# Substitutions in a nanobody against a DUF222 domain-containing protein

The target is a DUF222 domain-containing protein.

Target sequence: MSLVELIAQADERGLAASGLACLDRCLPLLGGDDEVLRPLWAGLADGSDVGDWGVHIAQVRDKLGEVGAVESAGDEAALLARRMLAAAPAERSAAEVRVWADACSVAALHIHRLLDPLAGRASSVDARREGRTEGMSPLVAAELRRQITVLELLAGHGAGGVRRALEVSTEGRRVLRAVVSRRSRQRS

Starting nanobody, numbered sequentially: EVQLVESGGGLVQPGRSLTLSCAASGFTSGEKPDGWYRQAPGKQRELVAAIVDKFLSYADSVKGRFTISRDNAKNSIYLQMNSLRPEDTALYYCAALAASGAFHTYWGQGTQVTVSS

Folding the sequences together gives this model.
Amino acid sequence: MSLVELIAQADERGLAASGLACLDRCLPLLGGDDEVLRPLWAGLADGSDVGDWGVHIAQVRDKLGEVGAVESAGDEAALLARRMLAAAPAERSAAEVRVWADACSVAALHIHRLLDPLAGRASSVDARREGRTEGMSPLVAAELRRQITVLELLAGHGAGGVRRALEVSTEGRRVLRAVVSRRSRQRS
Amino acid sequence: EVQLVESGGGLVQPGRSLTLSCAASGFTSGEKPDGWYRQAPGKQRELVAAIVDKFLSYADSVKGRFTISRDNAKNSIYLQMNSLRPEDTALYYCAALAASGAFHTYWGQGTQVTVSS
């Protein structure tokens, strides 16, 4: 089943987890504490925090947006990560979360393509999401696999899949942090 | 139909100022223009300034001289360009990223800024 099909079939919790996981893996571009998204993950696992999603999103934006300086700017990958955070809906309704999760899926694949030194600029993110996966660069392939895994965990286990989805996202965040760190040393 | 229309470019002497405007229409999902890019002849398009929620971003080459701002009532963004230099000569594009459509980037037609003595 393709990523597009998995997103289309996902319920509100699966979509929220997918979008949150994409954002979590891209945290190295936002410069924040690795634990900043934990309240959102806890709310997905508990179910009792559905009404607090918007409060937690606002708190994350405050913590990650406190620096008005532009020292991290000029990087298209970082801007896409900022847009993923800014687009997060205030309510965890299925309709709003679907729009957001779909956009995060594409943005995260673009970020991984931009950061992969082996990625061709002609390769289509849309093609990868539709299941045409031949010739993917290593970072894009790993991100696609992680997005699929998170959606499958939530489809198969509901709230019970949230902890494993967080683990997959933690692994991905560590990979991207290593990539970002190496690029920073080389660019200056 | 999403449309971004830039204006305010022109020919100016070094040290002068210009204000670029970008008016947006046709957005249906609450997306707004949020960035200015530029492309000089023979160069790749580069980010000049962005405004996303509370996040402000400026290229190092324009920091302190350019200011991006937003008017939500007019669905517009602006770029105030002070202390213009010959290296600021470029075609300036307004951009927006739509949350629907997988963060598709919409571009305006561009407005030319030429800084020459």
């Amino acid at each position: 089943m393709s990523l597009v099909e998995l997103i289309a079939q996902a319920d509100e919790r699966g979509l929220a987890a997918s979008g949150l996981a994409c954002l979590d893996r891209c945290l190295p571009l936002l410069g924040g504490d690795d634990e900043v998204l934990r309240p959102l993950w806890a709310g997905l696992a508990d179910g009792s925090d559905v009404g607090d999603w918007g409060v937690h999103i606002a708190q994350v934006r405050d913590k990650l947006g406190e620096v008005g300086a532009v020292e991290s700017a000029g990087d298209e990958a970082a801007l896409l990560a900022r847009r993923m955070l800014a687009a997060a809906p205030a309510e965890r309704s299925a309709a709003e979360v679907r729009v957001w999760a779909d956009a995060c899926s594409v943005a995260a694949l673009h970020i991984h393509r931009l950061l992969d030194p082996l990625a061709g600029r002609a390769s289509s993110v849309d093609a990868r999401r539709e299941g045409r996966t031949e010739g993917m660069s290593p970072l894009v392939a790993a991100e696609l696999r992680r997005q699929i895994t998170v959606l499958e965990l939530l489809a198969g286990h509901g709230a019970g899949g949230v902890r494993r989805a967080l683990e997959v996202s933690t692994e991905g965040r560590r990979v991207l942090r290593a990539v970002v760190s190496r690029r920073s040393r080389q660019r200056s | 139909e999403v449309q971004l229309v830039e204006s305010g470019g022109g020919l100016v002497q070094p040290g002068r100022s210009l204000t670029l405007s970008c008016a947006a229409s046709g957005f249906t999902s609450g997306e707004k223009p949020d960035g200015w890019y530029r492309q000089a002849p023979g160069k790749q398009r580069e980010l000049v300034a962005a405004i996303v929620d509370k996040f402000l971003s400026y290229a190092d080459s324009v920091k302190g001289r350019f200011t991006i701002s937003r008017d939500n009532a007019k669905n517009s963004i602006y770029l105030q360009m002070n202390s213009l230099r010959p290296e600021d000569t470029a075609l300036y594009y307004c951009a927006a990223l739509a949350a629907s459509g997988a963060f598709h980037t919409y571009w305006g037609q561009g407005t030319q800024v030429t800084v020459s003595s």

All structures and binding effects described here are computed predictions, not measurements.

## 1. L56K

The first mutant carries L56K in CDR2, and binding is predicted to stay about the same. Leucine and lysine alike only graze target V70, which may explain why the added charge is tolerated. The starting design remains the parent.

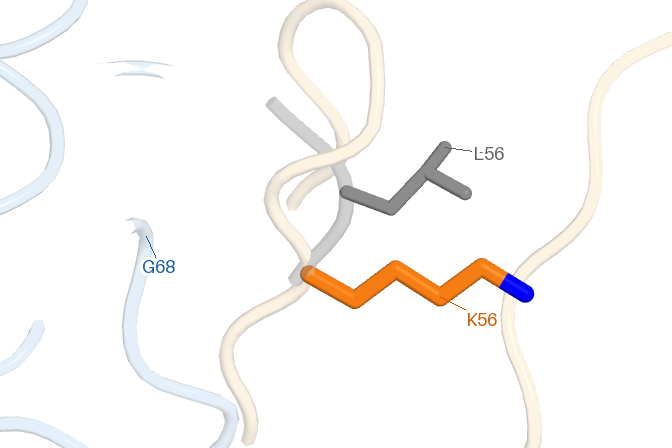
L56K near target G68, with the old side chain gray, the new one orange and target residues blue. Dashes in these pictures mark polar contacts in a single prediction; the text goes by what most predictions agree on, which may be fewer bonds.

## 2. F103Y

For F103Y in CDR3, predicted binding holds roughly steady. Phenylalanine rests against target A103 and A107, whereas tyrosine meets target L80, V106 and H110. The ring apparently trades one set of contacts for a comparable one, and the parent keeps F103.

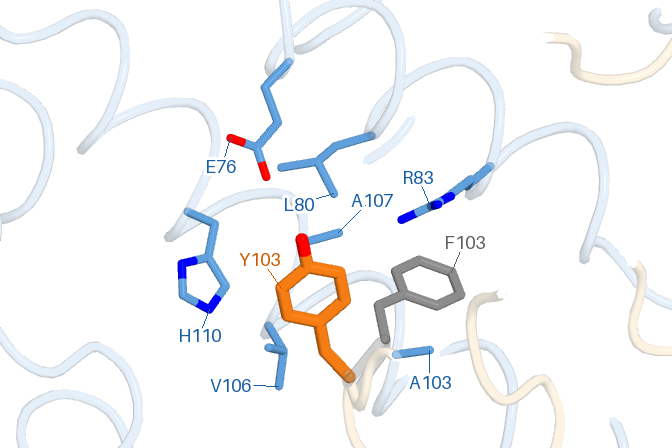
F103Y among target L80, A103, V106, A107 and H110.

## 3. D34M, A99V and A102S

The binder bearing D34M in CDR1 with A99V and A102S in CDR3 is predicted to underperform the parent. Methionine cannot reproduce the salt bridge from binder D34 to target R83, while both alanines contact the target only lightly. The lost charge is a plausible cause, but it is not isolated, and the mutant has no reliable modelled placement.

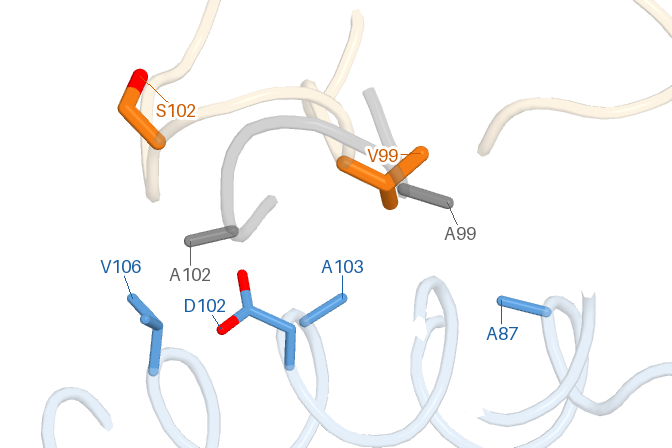
A99V and A102S overlaid on the parent's pose, near target A87, D102, A103 and V106.

## 4. F55I and S57G

Given F55I and S57G in CDR2, the binder is expected to bind worse. In the parent, F55 lies against target R82 and S57 brushes target G74. Removing a flat ring from beside arginine could hurt, as could a more flexible backbone, but the mutant's pose is too uncertain to tell.

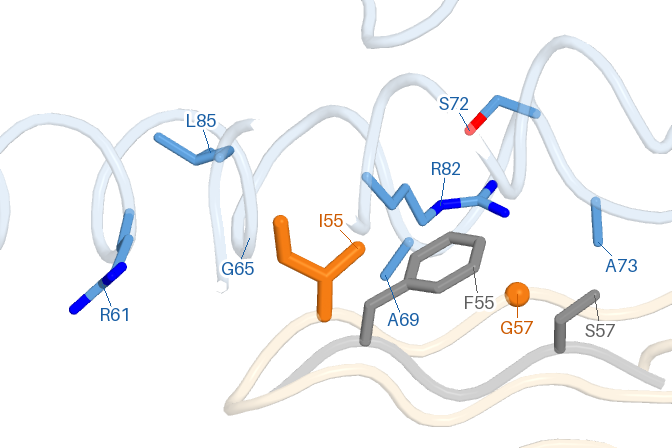
F55I and S57G near target R61, G65, S72, A73 and R82.

## 5. D53I

The substitution D53I is made in CDR2, and the predicted outcome is a large improvement. Aspartate scarcely reaches target R61 and A86, whereas isoleucine packs against both and against L85. This helical patch appears to suit a hydrocarbon better than a carboxylate, which is costly to strip of water.

Binder K54 and F55 also gain packing against target G65 and L30, respectively, and binder S57 gains a hydrogen bond to target R82, although binder A50 leaves target L79. This mutant becomes the parent.

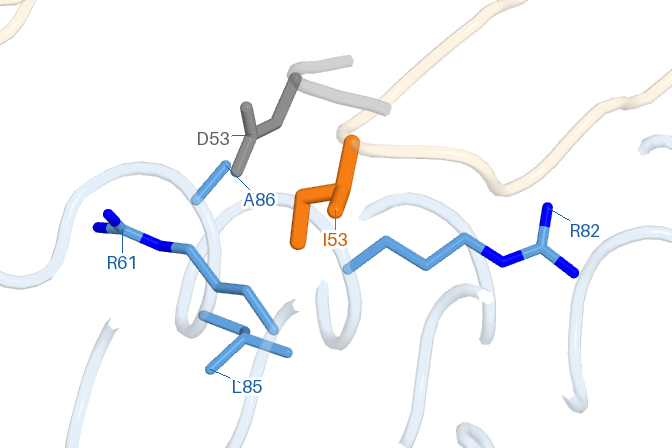
D53I beside target R61, R82, L85 and A86.

## 6. D34M, S100G and A102S

Next come D34M, S100G and A102S, which are predicted to reduce binding sharply. The salt bridge to target R83 is removed, along with CDR3 side chains that skim target V99 (S100) and press on target V106 (A102). With no dependable structure, the three effects cannot be separated.

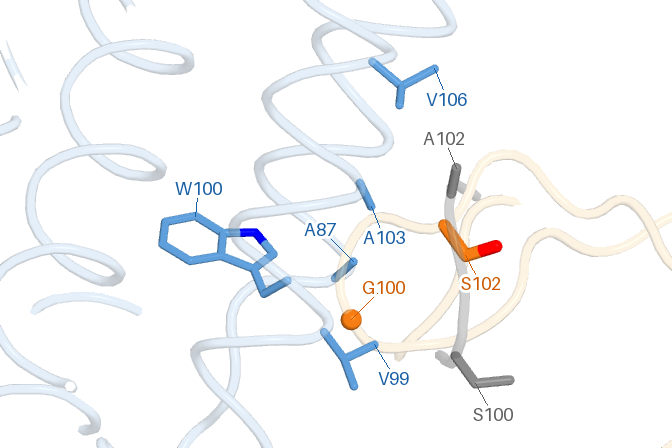
S100G and A102S overlaid on the parent's pose, near target V99, A103 and V106.

## 7. V52I, L56K and L97I

For V52I and L56K in CDR2 with L97I in CDR3, predicted binding improves. Binder V52 packs against target R82 alone, while isoleucine, one carbon larger, also reaches L79 and R83. Binder K56 replaces glancing contacts with a backbone-to-backbone hydrogen bond to target S72, and binder I97 preserves the packing against target R83. Framework K63 gains contact with target E71.

Fuller packing may contribute, but no substitution can be credited alone. All three pass into the new parent.

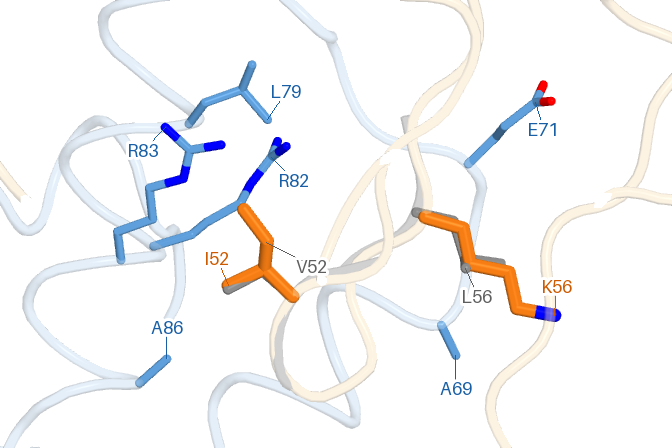
V52I and L56K near target E71, L79, R82 and R83.

## 8. I53G

The binder bearing I53G falls far below the parent in predicted binding. Glycine has no side chain to cover target R61, L85 and A86, which supports the inference that this patch needs filling. Binder L47 and A50 now meet target L79, but binder F55, K56 and F103 lose contacts with target L64, S72 and R83, respectively.

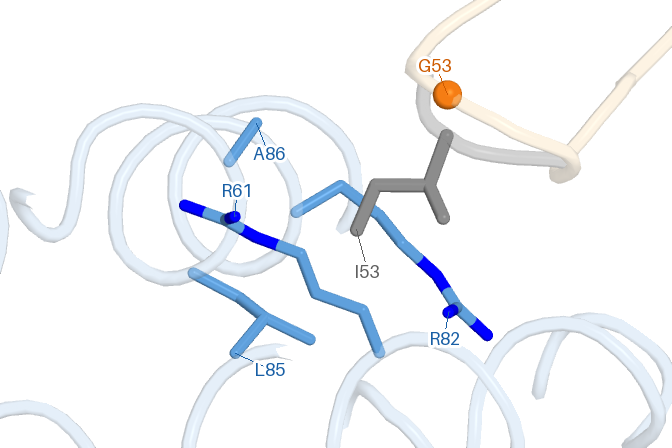
I53G beside target R61, R82, L85 and A86.

## 9. A102D

Given A102D in CDR3, the binder is expected to bind worse. Alanine sits against target V106, whereas aspartate hardly touches it, suggesting that a charge is poorly suited to this nonpolar neighbor. Binder K63 also loses its packing with target E71.

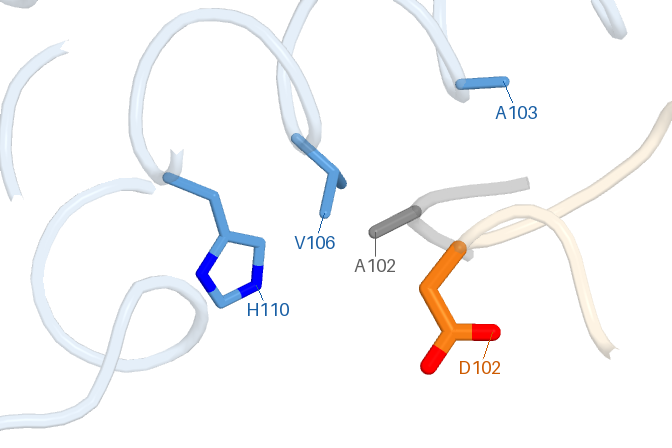
A102D near target A103, V106 and H110.

## 10. D34M and F103L

D34M and F103L are made together, and the predicted outcome is a steep decline. The parent's F103 ring contacts target R83, M84, A87, A103, C104 and A107. The smaller leucine may cover less of that surface, and methionine forfeits the salt bridge to target R83. Both explanations are tentative because the mutant cannot be placed reliably.

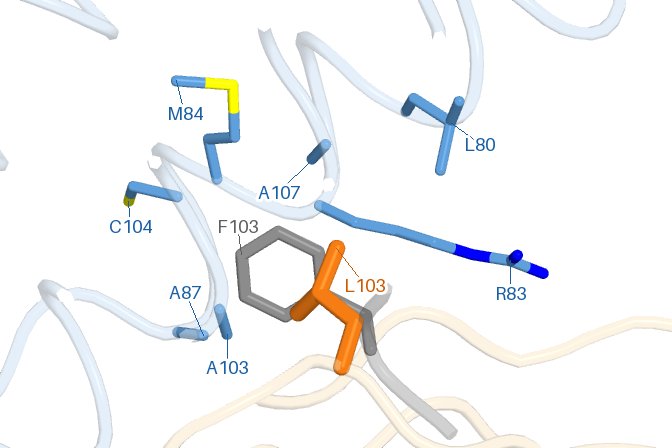
F103L overlaid on the parent's pose, among target R83, M84, A87, A103 and A107.

## 11. D34W and K56H

This mutant carries D34W and K56H, and the prediction is much weaker binding. Bulky, neutral tryptophan cannot pair with the charge on target R83 as aspartate does. Histidine could in principle keep the backbone hydrogen bond to target S72, so suspicion leans toward D34W, though no trustworthy pose confirms it.

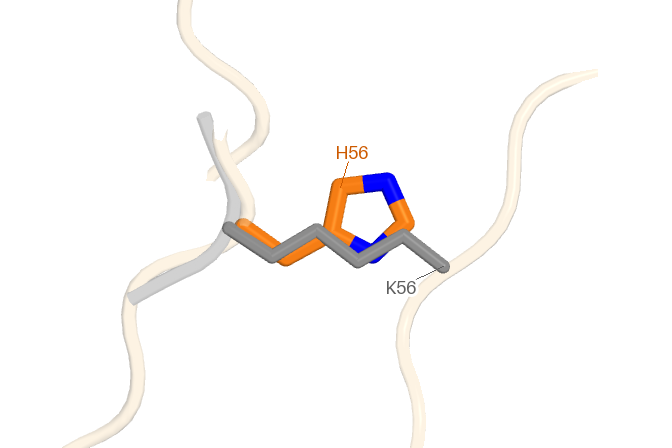
K56H overlaid on the parent's pose, with no target residue close enough to draw.

## 12. D34M, I53D and A102S

For D34M, I53D and A102S, predicted binding worsens greatly, and the bound arrangement is uncertain. I53D reverses the substitution of mutant 5, removing the hydrocarbon that covers target R61, L85 and A86. That alone might suffice, but losing the charge opposite target R83 and adding a hydroxyl near target V106 may contribute.

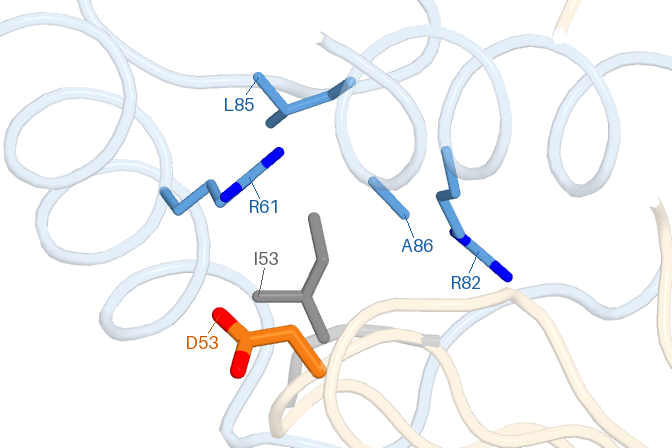
I53D overlaid on the parent's pose, beside target R61, R82, L85 and A86.

## 13. K54Y

The binder bearing K54Y in CDR2 is predicted to underperform the parent by a wide margin. Tyrosine keeps lysine's packing against target G65 and adds a hydrogen bond to target D62. However, binder K56 loses its backbone bond to target S72, and binder Y58 its packing with target E71. The cost may lie in a disturbed loop or in removing positive charge near target D62.

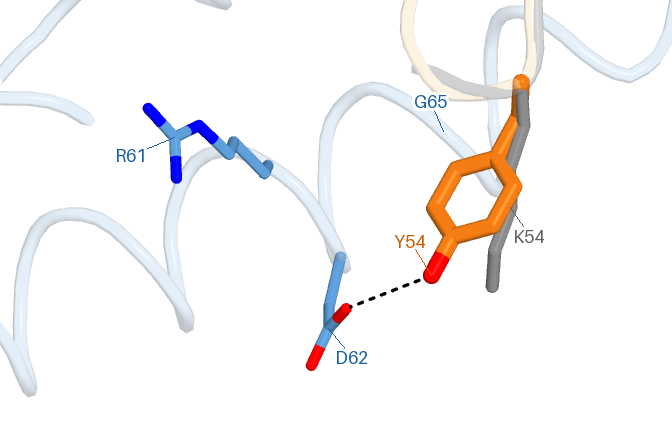
K54Y beside target R61, D62 and G65.

## 14. A99T

Given A99T in CDR3, the binder is expected to bind better. Alanine only skims target A87, V99 and A103, while threonine packs against A87 and V99. Its larger, branched side chain seems to close a small gap between the surfaces. A99T is carried forward.

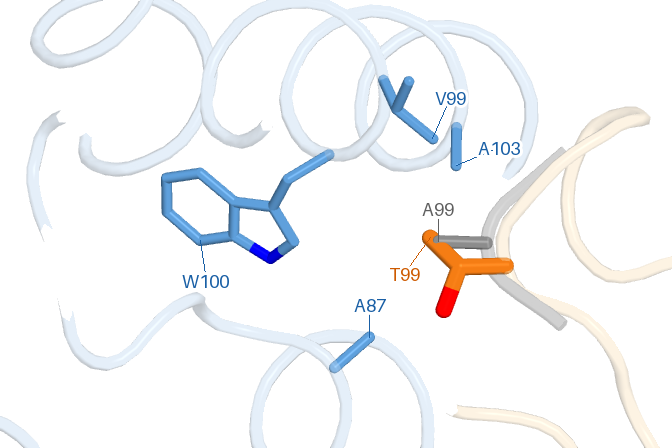
A99T near target A87, V99, W100 and A103.

## 15. D34E and K56M

D34E and K56M are introduced, and the predicted outcome is a decline. Glutamate retains the salt bridge to target R83. Binder K56 only brushes target V70 and E71 in this parent, and methionine makes a backbone hydrogen bond with E71. These contacts do not explain the result.

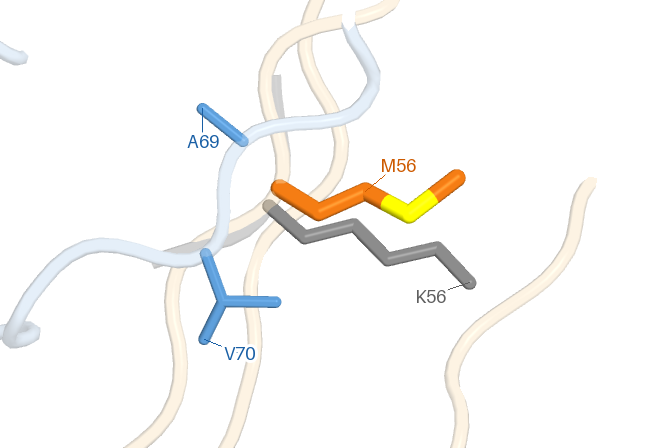
K56M near target A69 and V70.

## 16. I53Y

Next is I53Y, which is predicted to reduce binding. Tyrosine still lies against target R61 and adds a hydrogen bond to target D62, but gives up isoleucine's packing with target L85 and A86. Together with aspartate and glycine, it suggests that this site prefers a compact aliphatic side chain large enough to fill it.

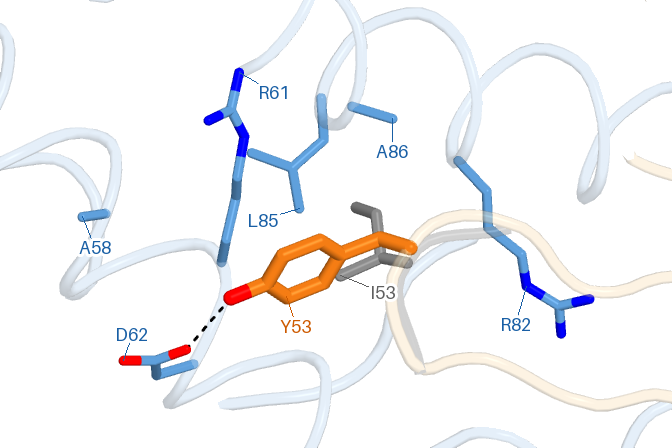
I53Y beside target R61, D62, L85 and A86.

## 17. S57L, Y58V and A59Q

The binder bearing S57L, Y58V and A59Q in CDR2 trails far behind the parent in predicted binding. Leucine exchanges serine's hydrogen bond to target R82 for packing against target L79. Binder Y58 has a backbone hydrogen bond to target A73, which binder A59 grazes, and neither replacement keeps a steady contact. Binder F55 also leaves target G68. The lost hydrogen bonds may matter, but their effects are not isolated.

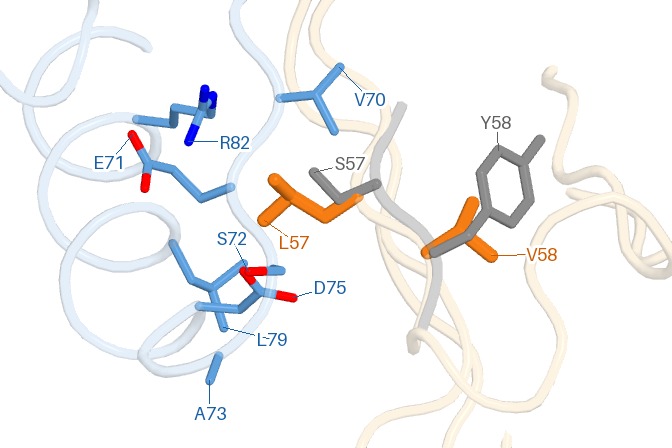
S57L and Y58V near target E71, A73, L79 and R82.

## 18. Y58F and G101R

For Y58F in CDR2 with G101R in CDR3, predicted binding improves. Phenylalanine lacks the parent's backbone bond to target A73 and only brushes target E71, S72 and A73. Neither glycine nor arginine at binder position 101 holds a steady contact, and binder T99 loses its packing with target V99. The contacts leave the gain unexplained, and both substitutions are kept.

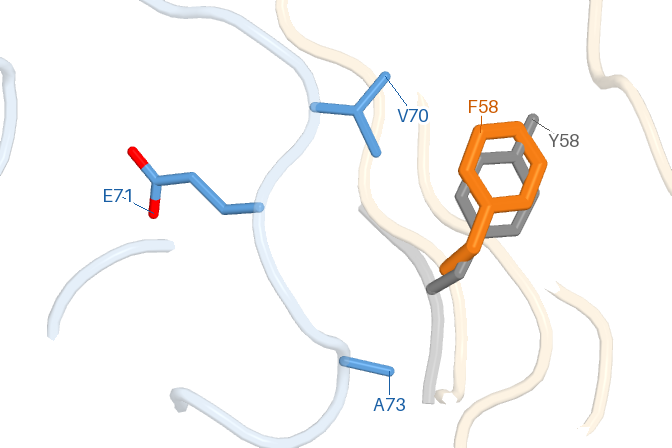
Y58F near target V70, E71 and A73.

## The resulting design

Mutant 18 ranks highest, with predicted binding far better than the start and a confidently modelled interface. It carries V52I, D53I, L56K, Y58F, L97I, A99T and G101R.

Final sequence: EVQLVESGGGLVQPGRSLTLSCAASGFTSGEKPDGWYRQAPGKQRELVAAIIIKFKSFADSVKGRFTISRDNAKNSIYLQMNSLRPEDTALYYCAAIATSRAFHTYWGQGTQVTVSS

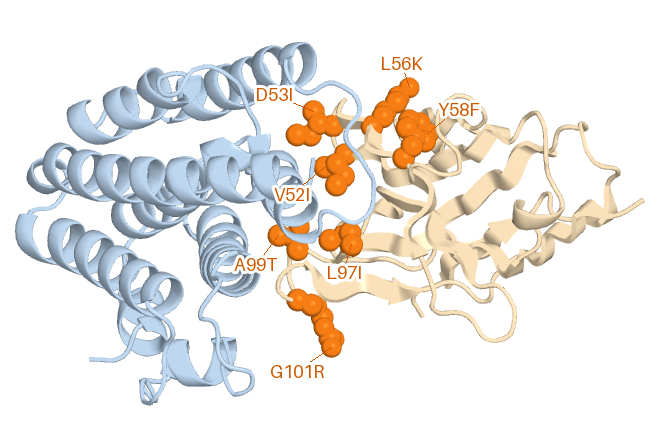
The final complex, with the target pale blue, the binder pale orange and side chains that differ from the start as orange spheres.

## What the target wants from a binder

The predictions favor close nonpolar packing on the target's helices, supported by polar contacts. The clearest preference is for isoleucine at binder position 53, against target R61, L85 and A86. Nearby, binder I52 and aromatic F55 pack around target R82. In CDR3, the favored design places threonine at 99 against target A87, alanine at 102 against target V106, aliphatic I97 against target R83, and an aromatic ring at 103.

It also keeps binder D34 paired with target R83, binder K54 paired with target D62, and binder S57 hydrogen-bonded to target R82, although D34 and S57 are only ever changed alongside other residues.

The predictions disfavor glycine, aspartate or tyrosine at binder position 53, tyrosine at 54, aspartate at 102, and every tested combination that replaces D34. An added hydrogen bond does not appear to compensate for the loss of existing packing.